Designing a minibinder against a DUF5655 domain-containing protein

The target is a DUF5655 domain-containing protein from Chloroflexota, or possibly one domain of it. Its binding site spans helices, strands and loops, mixing hydrophobic and polar side chains.

Target sequence: MAKGSQELERNFIAEAREKTGHDLAEWMTIIEQADLPAKQNTILKWIKDNHALNHMQASLLAGIYLNDGQPVFDYAVLFNKLFDGKDELLPLYRTLEQRIKDTLPDVLFIPTKAYISLEDQRVFGCITPMRAALRVGLDLGDAPFDDTLLPAKGLGAMPNIAHMIEVADEAVIPPDFTDYVAQAYARTHQK

Starting binder, with 63 residues in three helices: MPRDYDWEPVDELFERYSDLFELIGDDTSMLTHLLFQEAEDEGIPLDAVRERFDRRLAEKRAR

Every structure and outcome here is a model's prediction, not an experimental result. Each candidate is built from, and compared with, the baseline, meaning the best design so far. Residues belong to the binder unless marked as the target's.

1. Problem: Consider Leu23 to Phe, Phe36 to Val and Glu38 to Gln. Leu23 grazes the target; in helix 2, Phe36 rests on target Met158 and Glu38 hydrogen-bonds to target His55 and Ser59. Does predicted binding drop? Solution: Yes, sharply, and the baseline stays. No reliable bound structure emerges, so contacts cannot reveal which replacement is responsible.

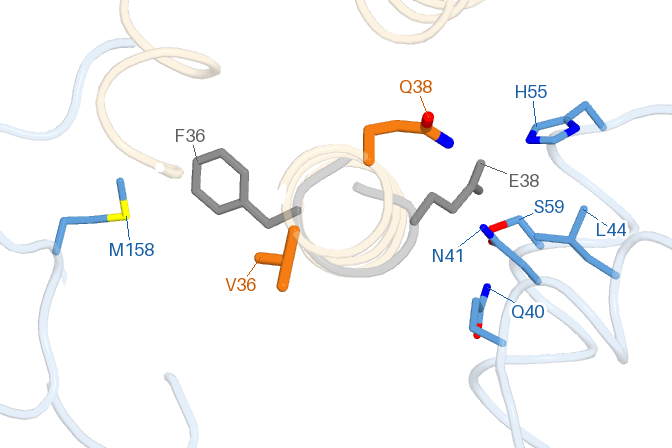
Glu38 to Gln and Phe36 to Val overlaid on the baseline pose, with old side chains gray, new ones orange, and target residues including His55, Ser59 and Met158 blue. Dashes in these pictures mark polar contacts in a single prediction; a bond that most other predictions lack is treated as absent in the text.

2. Problem: Could Tyr17 to Phe, Gln37 to Ala and Leu46 to Val boost predicted affinity? Tyr17 hydrogen-bonds to target His55 and Ser59, Gln37 to target Gln40, and Leu46 makes no lasting contact. Solution: No, predicted affinity falls. Phe17 and Ala37 lack those hydrogen bonds, while Val46 reaches target Pro159. Losing polar contacts may matter, but the individual effects are not separated.

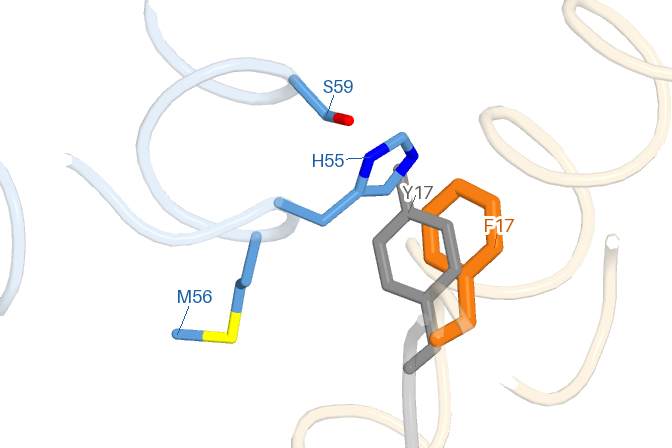
Tyr17 to Phe, beside target His55, Met56 and Ser59.

3. Problem: Gln37, in helix 2, both touches and hydrogen-bonds to target Gln40. With Gln37 to Met alone, would the modelled binder hold on more firmly? Solution: No, it is predicted to hold far less firmly, and its placement becomes uncertain. A polar amide may suit this spot better than a hydrophobic chain, though one hydrogen bond hardly explains so large a loss.

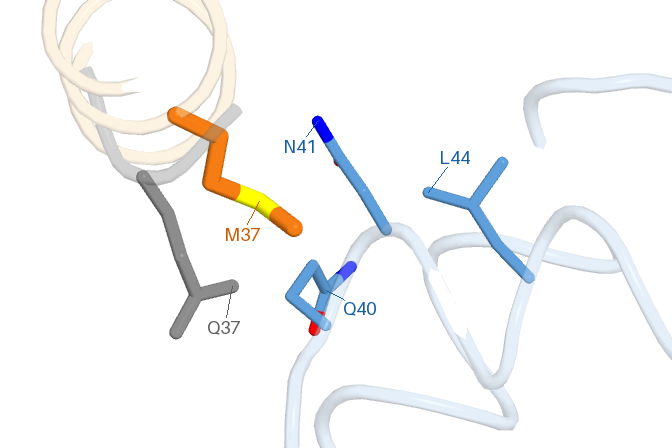
Gln37 to Met overlaid on the baseline pose, near target Gln40, Asn41 and Leu44.

4. Problem: Leu34, in helix 2, lies against target Ser59. Gain, loss or no change from Leu34 to Tyr? Solution: A predicted gain, and this candidate becomes the baseline. Tyr34 still touches target Ser59 and also reaches target Gln40, Leu60, Gly63 and Phe73. The larger ring probably fills space that leucine leaves empty, where the target's glycine offers room and its hydrophobic neighbours offer packing.

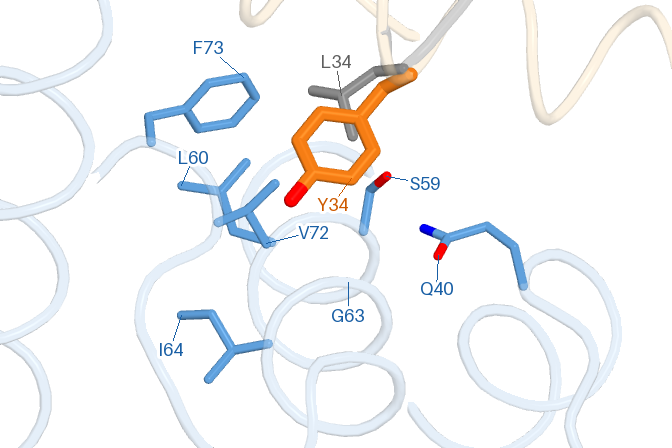
Leu34 to Tyr, among target Gln40, Ser59, Leu60, Gly63 and Phe73.

5. Problem: Judge Met30 to Arg, Glu38 to Trp and Arg50 to Phe. Met30 nestles among target Ser5, Leu8, Glu9, Leu60 and Phe73, Glu38 hydrogen-bonds to target His55 and Ser59, and Arg50 only skims the target. Does predicted binding drop? Solution: Yes, steeply, with no dependable pose. Burying a charge among hydrophobic residues and crowding a polar site with tryptophan are both plausible causes.

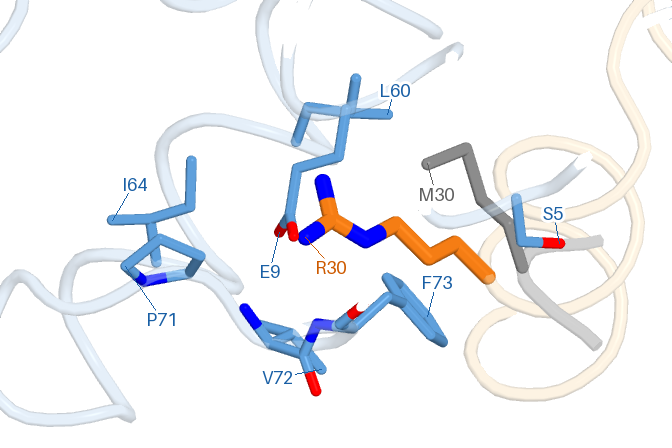
Met30 to Arg overlaid on the baseline pose, near target Ser5, Glu9, Leu60 and Phe73.

6. Problem: Could Arg16 to Ser, His33 to Ser and Arg61 to Tyr raise computed affinity? Arg16 touches target His55, His33 meets target Val72 and Phe73, and Arg61 hydrogen-bonds to target Gln121. Solution: No, binding is expected to weaken. Ser16 keeps its contact, Ser33 loses target Val72, and Tyr61 touches its partner without a hydrogen bond. Asp26, Thr28 and Ser29 each lose a hydrogen bond too, suggesting that this stretch sits less securely.

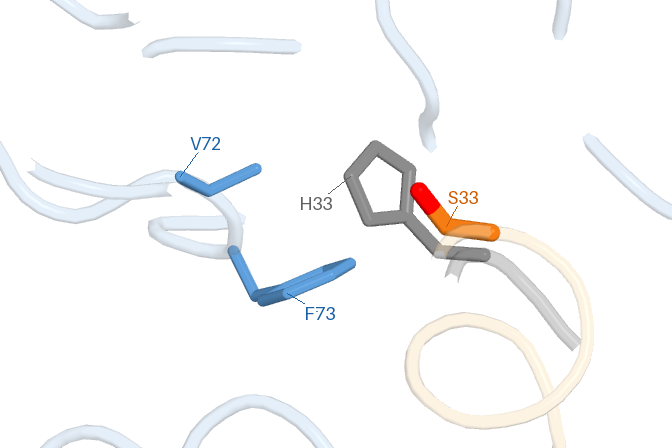
His33 to Ser, beside target Val72 and Phe73.

7. Problem: With Asp26 to Arg, Thr32 to Arg and Arg50 to Gln, would the predicted grip be firmer? Asp26, in the loop before helix 2, sits near the like charge of target Asp120 and pairs backbones with target Gln121. Thr32 and Arg50 make little or no contact. Solution: Yes, it is modelled as firmer, and all three replacements enter the baseline. Arg26 keeps the backbone pairing, forms a salt bridge with target Asp120, touches target Leu108 and hydrogen-bonds to the backbone of target Asp106. Arg32 meets target Val123, while Gln50 remains marginal. Turning repulsion into attraction probably helps, although Arg26 is not tested alone.

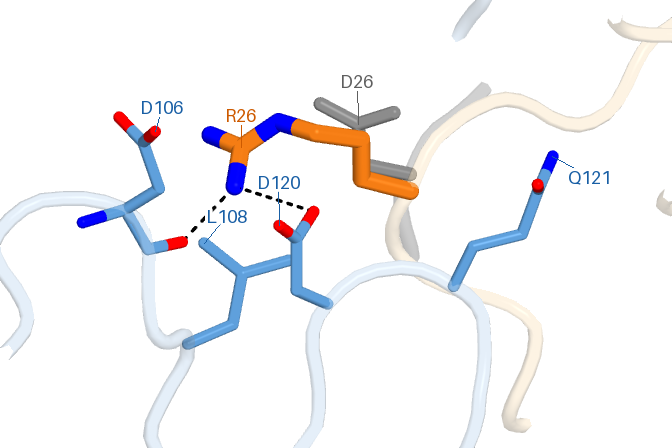
Asp26 to Arg, among target Asp106, Leu108, Asp120 and Gln121.

8. Problem: Tyr17, in helix 1, touches and hydrogen-bonds to target His55 and Ser59. Gain, loss or no change from Tyr17 to Phe alone? Solution: Essentially no predicted change, so the baseline stays. Phe17 still leans on target His55 without either hydrogen bond, so the hydroxyl appears dispensable. This points toward the other replacements in candidate 2, although the baseline there differs.

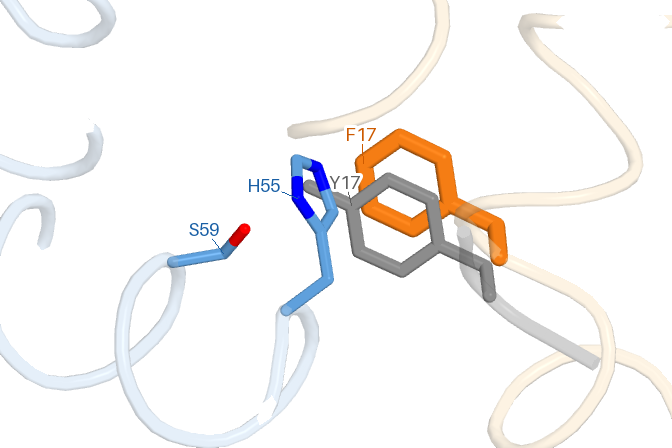
Tyr17 to Phe, beside target His55 and Ser59.

9. Problem: Judge Tyr17 to Asn, which removes the ring lying against target His55 and Ser59. Does computed binding drop? Solution: No, it holds about steady, and the baseline keeps tyrosine. Asn17 only brushes target His55. The ring seems to contribute little, or new contacts elsewhere, such as Leu23 against target Met56, compensate.

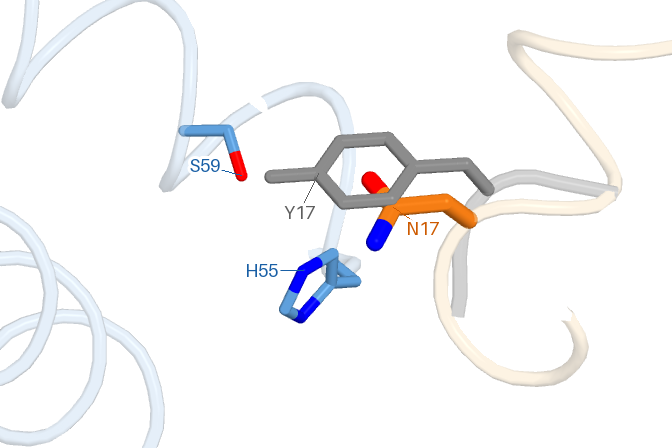
Tyr17 to Asn, beside target His55 and Ser59.

10. Problem: Could Leu23 to Tyr, Tyr34 to Asp and Leu57 to Ser boost modelled affinity? Leu23 contacts target Lys3 and Leu8, Tyr34 occupies the pocket around target Gly63, and Leu57, in helix 3, rests on target Gln121. Solution: No, predicted affinity falls greatly. Tyr23 touches the same partners, but Asp34 offers only a hydrogen bond to target Ser59, and Ser57 scarcely reaches target Gln121. Trading aromatic packing for a small charged group likely contributes.

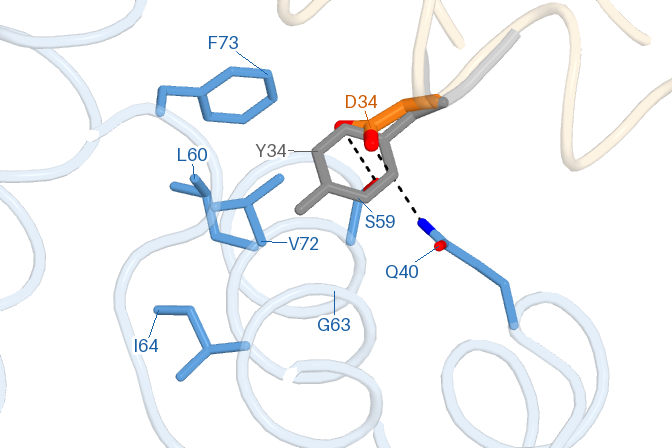
Tyr34 to Asp, among target Gln40, Ser59, Leu60, Gly63 and Phe73.

11. Problem: With Tyr17 to Arg, replacing the side chain that hydrogen-bonds to target His55 and Ser59, would the modelled binder hold more firmly? Solution: No, less firmly, according to the prediction. Arg17 hydrogen-bonds to both partners, but Glu38 loses its bond to target Ser59. That bond also disappears harmlessly with Phe17, so the contacts give no clear explanation; arginine's charge or length may fit poorly.

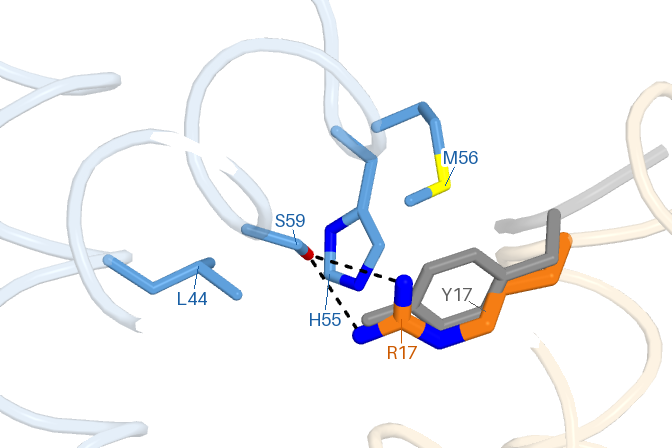
Tyr17 to Arg, near target Leu44, His55, Met56 and Ser59.

12. Problem: Gain, loss or no change from Tyr17 to Gln, Asp19 to Asn and Thr28 to Ser? Tyr17 engages target His55 and Ser59, Asp19 grazes target Asn54, and loop residue Thr28 hydrogen-bonds to target Glu119 and Gln121. Solution: No appreciable change is predicted, and the baseline stands. Gln17 contacts both old partners, and Asn19 meets target Met56. Ser28 loses the side-chain bond to target Glu119 but retains the bonds involving backbone atoms, which may suffice to anchor the loop.

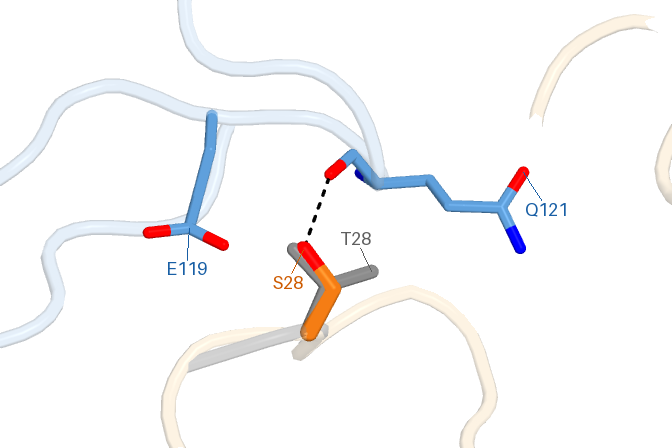
Thr28 to Ser, beside target Glu119 and Gln121.

13. Problem: Consider Ser29 to Ile, Glu38 to Tyr and Leu57 to Asn. The backbone of Ser29 hydrogen-bonds to target Ser5, Glu38 bonds to target His55 and Ser59, and Leu57 touches target Gln121. Does predicted binding drop? Solution: Yes, heavily, and the binder cannot be placed reliably. As in candidates 1 and 5, Glu38 is replaced, but never alone, so its importance remains an inference.

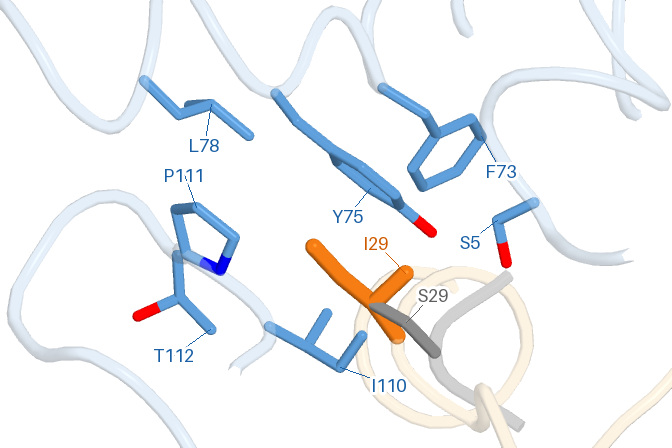
Ser29 to Ile overlaid on the baseline pose, near target Ser5, Phe73, Tyr75 and Ile110.

14. Problem: Could Tyr34 to Arg, Phe36 to Val and Asp54 to Leu improve predicted affinity? Tyr34 lies against target Leu60 and Phe73, Phe36 touches target Met158, and Asp54 forms a salt bridge with target Arg122. Solution: No, expected binding is far weaker, with no trustworthy pose. Removing two aromatic rings and a salt bridge together probably strips support from several parts of the interface.

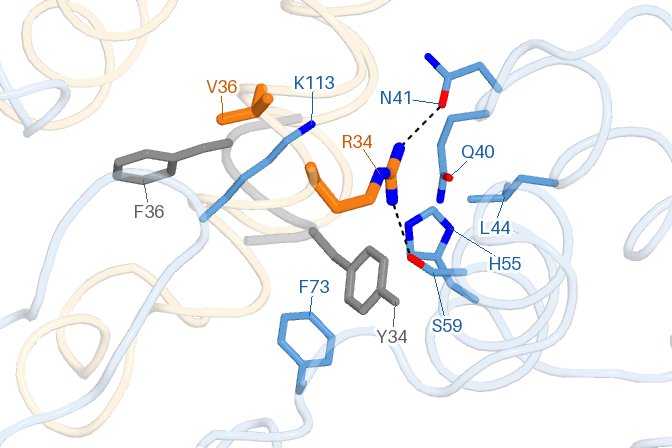
Tyr34 to Arg and Phe36 to Val overlaid on the baseline pose, near target Gln40, Ser59, Phe73 and Lys113.

15. Problem: With Ile24 to Met, Arg26 to Asp and Tyr34 to Leu, would the predicted grip tighten? Ile24 brushes the target's N-terminus, Arg26 pairs with target Asp120, and Tyr34 fills the pocket around target Gly63. Solution: No, the modelled grip is much looser. Met24 remains peripheral, Asp26 again faces a like charge, and Leu34 touches only target Ser59. Undoing the earlier replacements likely explains the loss, in agreement with candidates 4 and 7.

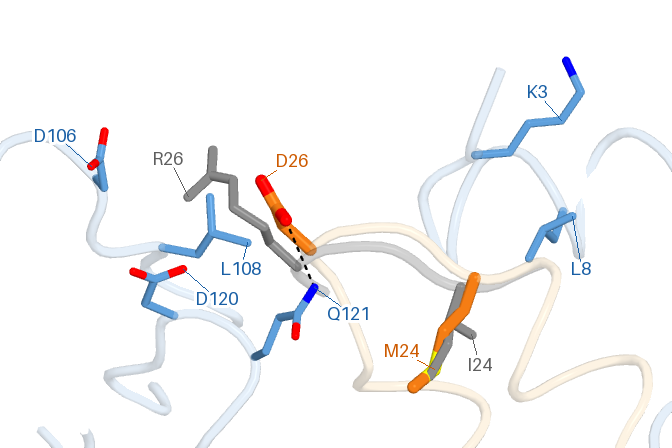
Arg26 to Asp and Ile24 to Met, near target Lys3, Leu8, Asp120 and Gln121.

The best design overall is candidate 7, which carries Leu34 to Tyr, Asp26 to Arg, Thr32 to Arg and Arg50 to Gln. It is predicted to bind far better than the starting binder, and its interface is modelled with confidence.

Final sequence: MPRDYDWEPVDELFERYSDLFELIGRDTSMLRHYLFQEAEDEGIPLDAVQERFDRRLAEKRAR

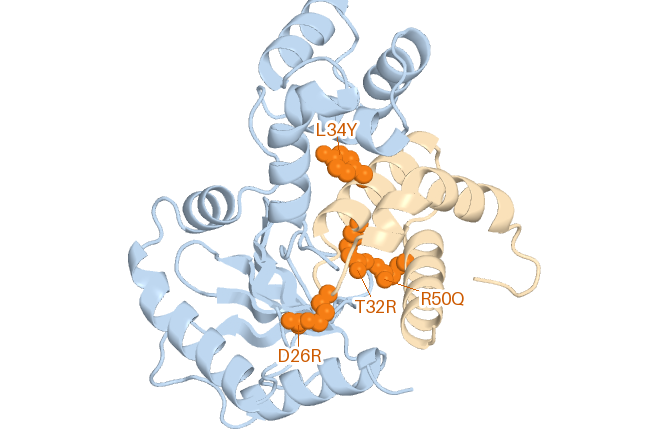
The final complex, with the target pale blue, the binder pale orange, and side chains differing from the start as orange spheres.

What does this target want from a binder? The predictions most clearly favor a large aromatic side chain at binder position 34, where tyrosine reaches target Leu60, Gly63 and Phe73. They also favor a positive charge at position 26, facing target Asp120, though that evidence comes from grouped replacements. The favored interface keeps hydrophobic Met30 and Phe36, polar Gln37 and Glu38, the loop hydrogen bonds of Asp27 and Thr28, and Asp54 and Leu57 against target Arg122 and Gln121; of these, only Gln37 is tested alone.

Position 17 tolerates Phe, Asn and, in combination, Gln, but fares worse with Arg. The predictions argue against Met at 37 and Leu at 34 and, less certainly, against charges at 30 or 34, an acid at 26 and bulky rings at 38.